# Reading a minibinder's interface with a bacterial DNA glycosylase

Our target was a putative 3-methyladenine DNA glycosylase from bacteria, possibly a single domain of the full protein. The site combined tyrosine-rich strands, the loops around them and a short stretch of helix.

Here is the target sequence: MRSHPELGPLLSGDVVQAARGLLGCTLVHRQPDGTELSGRIVETEAYHQREPGCHAFKGRTARNETMFGRAGLLYVYLIYGMYHCANIVCGNEDVAAAVLVRALEPPAGSGLRSQGPGLLCRALGLDRSHDGLDLLNPASAVRLVRGQTGTDERIASSRRIGFSFEDDLDWRFFVDGNPHVSKGKPGQVVKRKPRK

And here is the starting minibinder, 78 residues long: MVYKKFEEIFIKRSEEDSEKMQKYLGDDFIEIFDDYYNKGLIEIDSDGNVTKDTKKFEKRISKLIKEKLGIDIEKELQ

The binder's first helix lay against a target loop bearing Tyr80. Its second helix ran across target Met82, Tyr83, Leu119 and Arg122, and the loop after it reached toward target Tyr47 and Tyr77.

All the structures and effects on binding here were computed, and none was tested by experiment. We'll compare each design with the best design so far.

## F10M

In the first helix, binder Phe10 rested against target Tyr80 and Met82. With methionine in its place, the design outperformed the start in silico, and the substitution was carried forward.

Met10 touched only Tyr80, but binder Ser14 and Met21 now reached target Gly81 and Met82, respectively, while binder Asp34 lost hydrogen bonds to the target backbone. Perhaps a flexible, nonpolar chain let its neighbors settle closer than a rigid ring did.

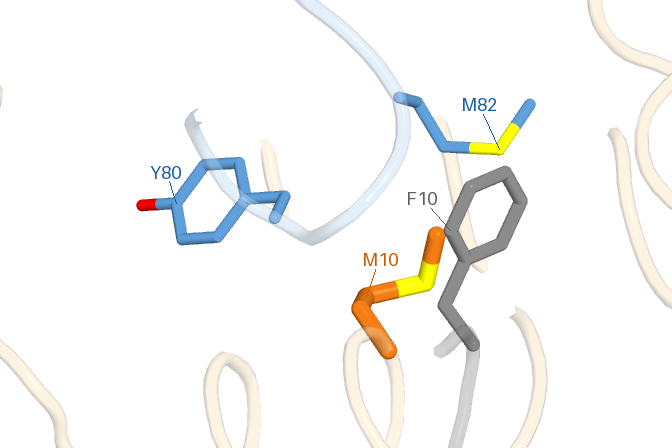
F10M beside target Tyr80 and Met82, with the old side chain in gray, the new one in orange and target residues in blue. Each close-up shows one of several predicted models, with close polar atoms joined by dashes; only those that persist from model to model count as bonds in the text.

## E7L + N38E

Binder Glu7 leaned on target Tyr80. Binder Asn38, in the second helix, met target Lys183 and Gly184 and hydrogen-bonded to that loop's backbone. Replacing them with leucine and glutamate was expected to hurt badly, and neither substitution was kept.

No reliable placement of the binder emerged, so there were no new contacts to read. Glutamate lacks asparagine's hydrogen-bond-donating amide, which may have mattered, but we can't assign the loss to either substitution.

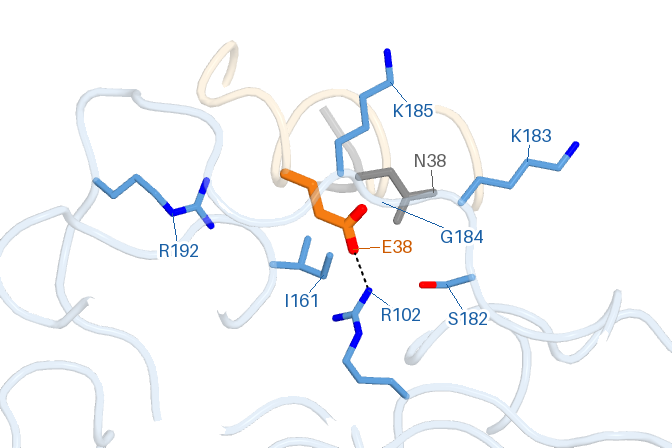
N38E with target Arg102, Ile161, Arg192 and the stretch from Ser182 to Lys185.

## M10E

Now take binder Met10, which lay against target Tyr80, and consider glutamate there. This design underperformed the best design so far in silico, so methionine stayed.

Glu10 found no lasting contact, and binder Ile11, Ser14 and Met21 lost theirs with target Tyr80, Gly81 and Met82. Glutamate is flexible too, so flexibility alone was apparently insufficient. A charged group probably preferred water to this greasy patch.

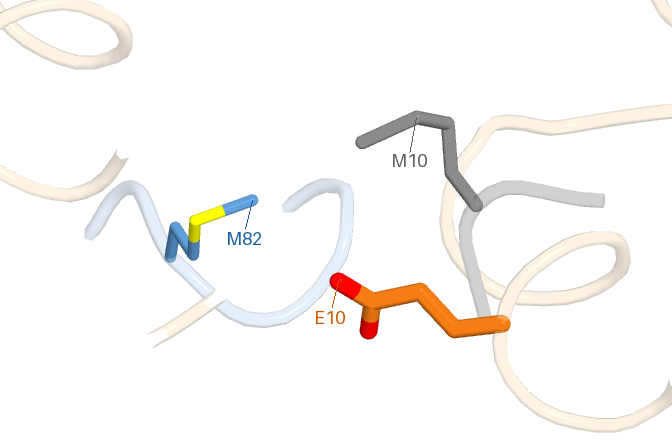
M10E near target Met82, with the old binder overlaid on the new pose.

## I30A

Binder Ile30, in the second helix, pressed against target Tyr83, Gly118, Leu119 and Arg122. What would you expect from trimming it to alanine? The substitution was expected to help, and it joined Met10 in the best design so far.

Ala30 still touched all of those except Tyr83, which binder Phe29 picked up, while binder Asp34 gained contact with target Gly116 and Pro117. A smaller side chain plausibly let the binder and target helices fit together more easily.

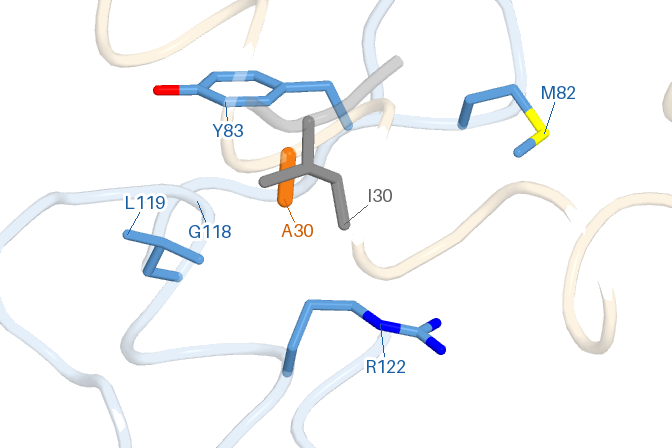
I30A among target Met82, Tyr83, Gly118, Leu119 and Arg122.

## T54P

Binder Thr54 sat in a loop, with no consistent partner on the target. Proline there left predicted binding about the same and was not adopted.

Pro54 only grazed target Tyr80. Elsewhere, binder Asp47 traded a hydrogen bond with target Asn64 for a salt bridge with Lys58. This peripheral spot seemed able to tolerate a stiffer backbone.

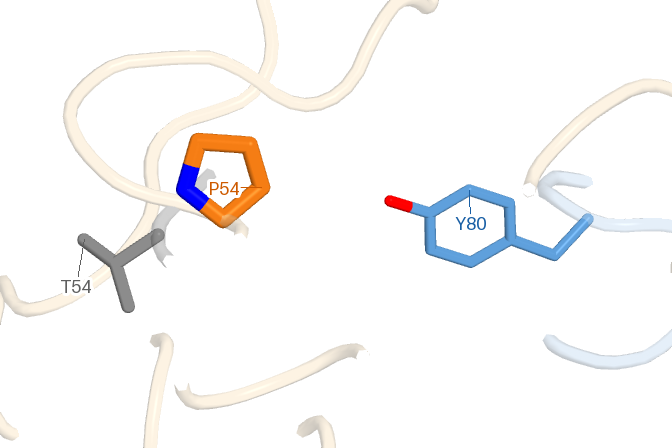
T54P beside target Tyr80.

## D34P

In the best design so far, binder Asp34 hydrogen-bonded to target Tyr83 and to the backbone of Gly118 and Leu119, near the start of a target helix. The proline variant underperformed by a wide margin in silico and was set aside.

The binder took a different pose, with Pro34 against target Ile161 and its backbone hydrogen-bonded to Tyr80. Aspartate suits the exposed backbone NH groups at the start of a helix. Proline removed that pairing and may also have distorted the binder's second helix.

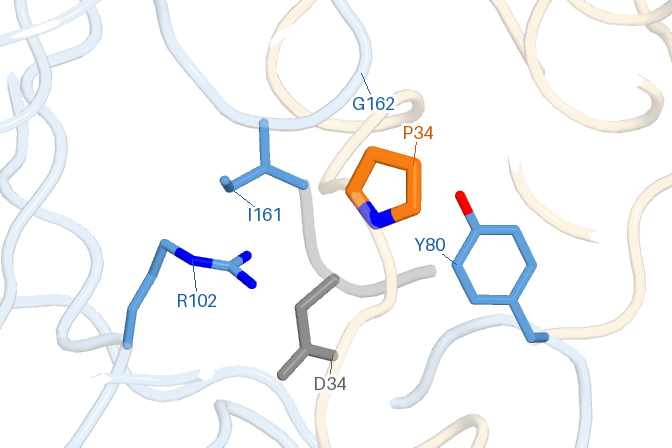
D34P with target Tyr80, Arg102, Ile161 and Gly162, the old binder superimposed on the new pose.

## I42Y

Binder Ile42, in the loop after the second helix, only brushed target Gly162. Tyrosine in that position was expected to hurt severely, so isoleucine remained.

Tyr42 made the same glancing contact, but binder Gly48 lost its backbone hydrogen bond to target Arg63. The contacts hardly explain so large a drop. Possibly isoleucine supported the shape of the binder's own loop.

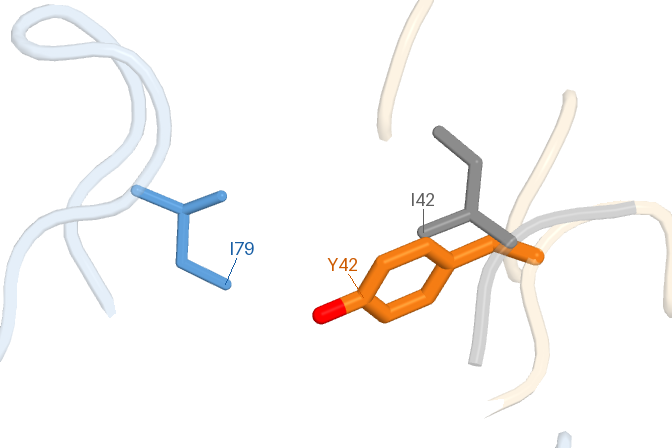
I42Y shown with target Ile79.

## E43L

Next door, binder Glu43 lay along target Phe163 and Ser164, hydrogen-bonding to the serine's side chain and backbone. Leucine came out roughly level in silico, and glutamate was retained.

Leu43 gave up the hydrogen bonds and rested on target Gly162, Phe163 and Ser164. Either nonpolar contact compensated, or those bonds had contributed little.

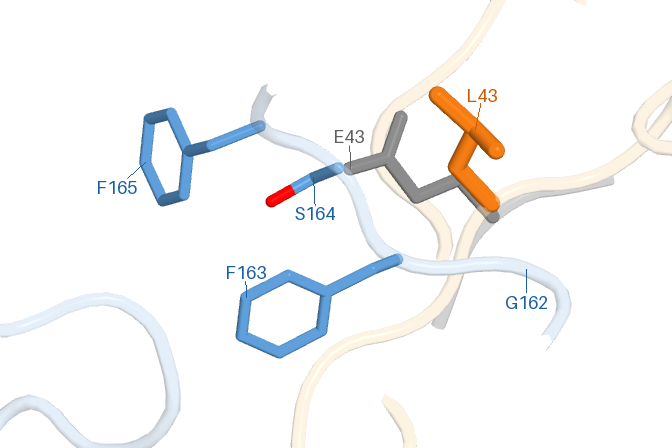
E43L alongside target Gly162, Phe163, Ser164 and Phe165.

## L25F

Binder Leu25, in the second helix, was just within reach of target Met82. Swapping in phenylalanine made no appreciable difference to the prediction, and the best design so far stood.

The ring also just skimmed Met82. Extra bulk presumably offered little because it added no real contact.

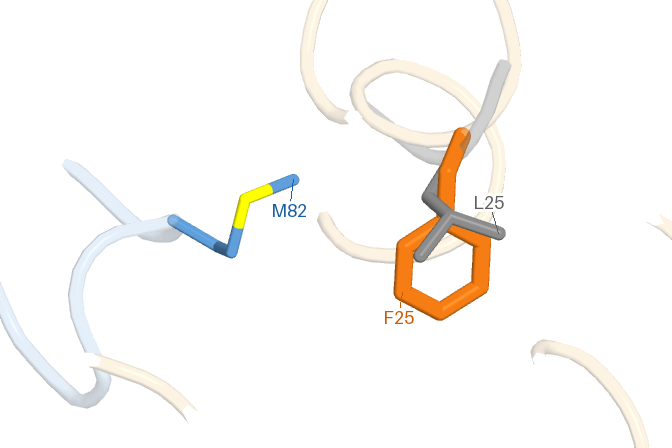
L25F near target Met82.

## D34I

Let's return to binder Asp34, with its hydrogen bonds to target Tyr83, Gly118 and Leu119, this time replaced by isoleucine. In silico, the design underperformed heavily, and aspartate kept its place.

Ile34 held no stable contact, and binder Ala30 lost touch with target Gly118 and Arg122. Isoleucine fits a helix far better than proline, so helix distortion alone was unlikely to explain both results. The likelier common cause was the loss of a small hydrogen-bond acceptor.

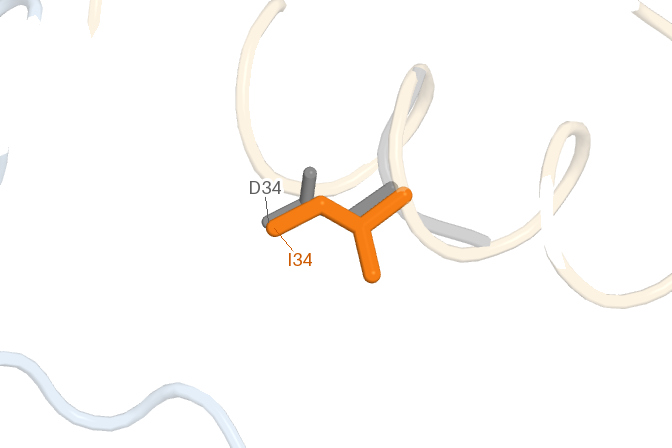
D34I with the old binder overlaid on the new pose and no target residue near enough to draw.

## F6Q

Binder Phe6, in the first helix, was one of several residues lying against target Tyr80. Glutamine there was expected neither to help nor to hurt, and it was not carried forward.

Gln6 kept only a faint contact with Tyr80. That suggests the ring at this position had added little, even though it touched the target.

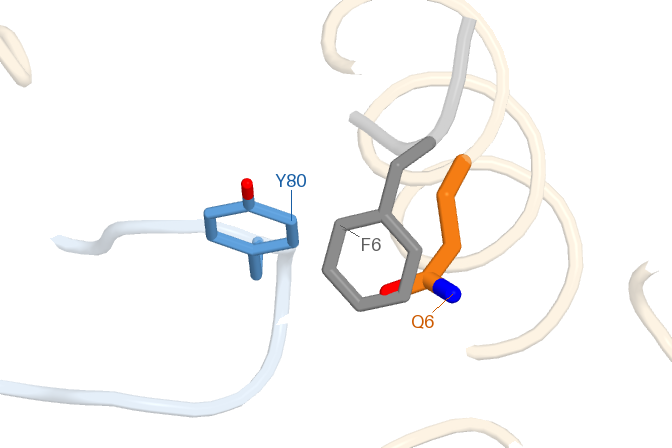
F6Q next to target Tyr80.

## F29I

Binder Phe29, in the second helix, spanned target Tyr80, Met82 and Tyr83. With isoleucine there, the design greatly underperformed the best design so far in silico and was dropped.

Ile29 reached only Met82, and binder Ile11 also came away from Tyr80. Both side chains are hydrophobic, so shape was the likely issue: a shorter, branched chain could not cover what the ring had covered.

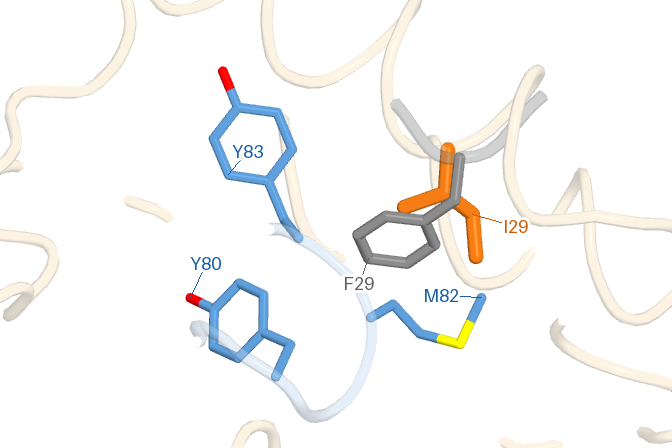
F29I with target Tyr80, Met82 and Tyr83.

## E43F

Here binder Glu43, the hydrogen-bond partner of target Ser164 and a neighbor of Phe163, became phenylalanine. Predicted binding was essentially unchanged, so glutamate stayed.

Like leucine, Phe43 lay on target Gly162, Phe163 and Ser164. With charged, aliphatic and aromatic residues all faring alike, this position appeared permissive.

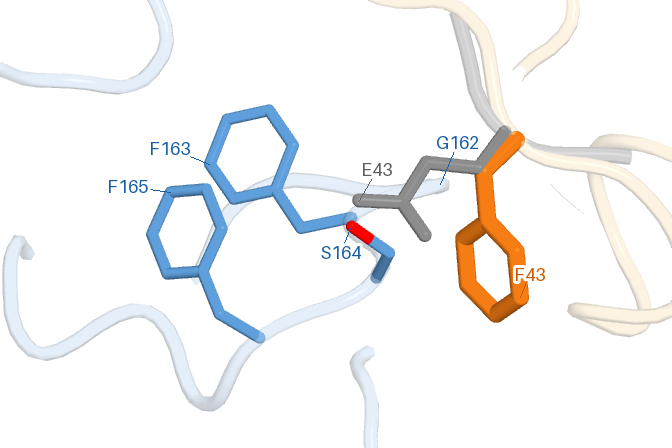
E43F beside the target stretch from Gly162 to Phe165.

## F33I

Binder Phe33, one helical turn beyond Phe29, nestled against target Ile79, Tyr80 and Tyr83. Changing it to isoleucine was expected to hurt, and the ring was kept.

Ile33 held on to the tyrosines but lost Ile79. Binder Ile11 and Tyr37 also parted from target Tyr80 and Ile161, respectively. Phenylalanine's longer reach probably filled this space better.

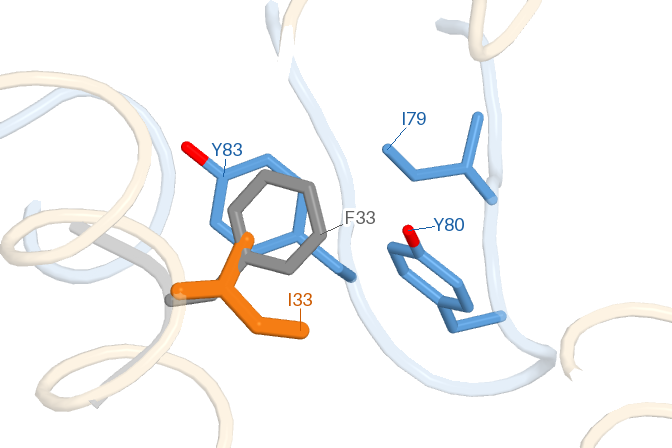
F33I among target Ile79, Tyr80 and Tyr83.

## I44Y + S46F

In the binder's loop, Ile44 touched target Tyr77 and Ile79, while Ser46 touched target Tyr47 and hydrogen-bonded to the backbone of His55. They became tyrosine and phenylalanine. This design outperformed the best design so far in silico, and both substitutions were kept.

Tyr44 retained the same partners. Phe46 lay among target Tyr47, Ala56, Phe57, Met67 and Tyr77, and its backbone hydrogen-bonded to Ala56 and Tyr75. Filling that aromatic-lined pocket is an appealing explanation, but the substitutions came together, so the credit belongs to the pair.

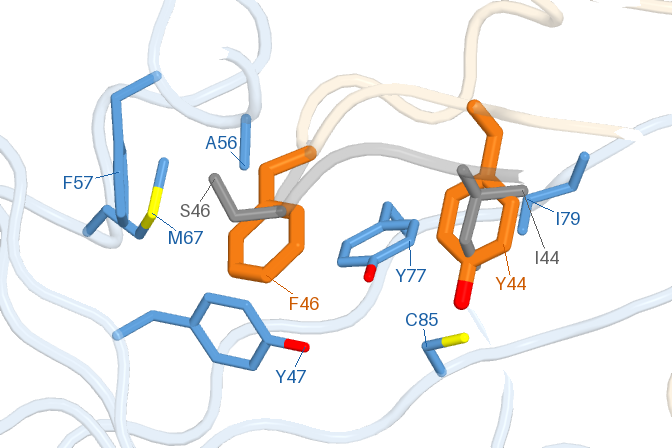
I44Y + S46F with target Tyr47, Ala56, Phe57, Met67, Tyr77, Ile79 and Cys85.

## F10M + I30A + I44Y + S46F

The best design overall carried these four substitutions and far outperformed the start in silico, with a confidently modeled interface.

Here is its sequence: MVYKKFEEIMIKRSEEDSEKMQKYLGDDFAEIFDDYYNKGLIEYDFDGNVTKDTKKFEKRISKLIKEKLGIDIEKELQ

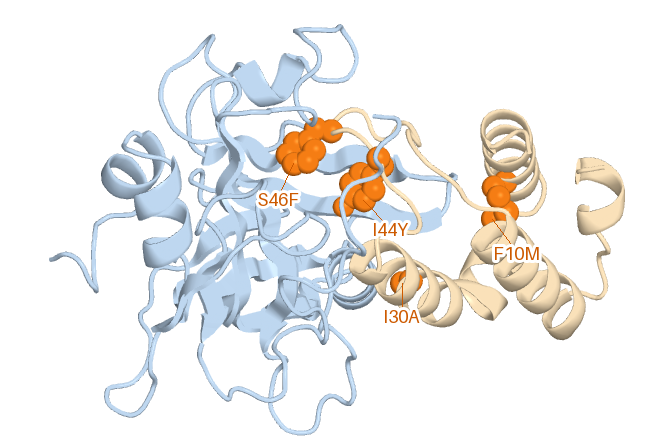
The whole final complex, with the target in pale blue, the binder in pale orange and side chains that differ from the start as orange spheres.

So what did this target want from a binder? Around target Ile79, Tyr80, Met82 and Tyr83, the predictions favored nonpolar side chains of particular shapes: flexible methionine at binder position 10 and phenylalanine rings at 29 and 33. Facing the target helix that bears Leu119, they favored a small alanine at binder position 30 and aspartate at 34, whose hydrogen bond to target Tyr83 persisted in the final design. In the binder's loop, they favored Tyr44 and Phe46 together against the tyrosine-rich strands.

Binder positions 6, 25, 43 and 54 tolerated the substitutions tried, with no predicted gain. The changes to avoid, according to the predictions, were glutamate at 10, isoleucine at 29 or 33, proline or isoleucine at 34, tyrosine at 42, and the pair E7L + N38E.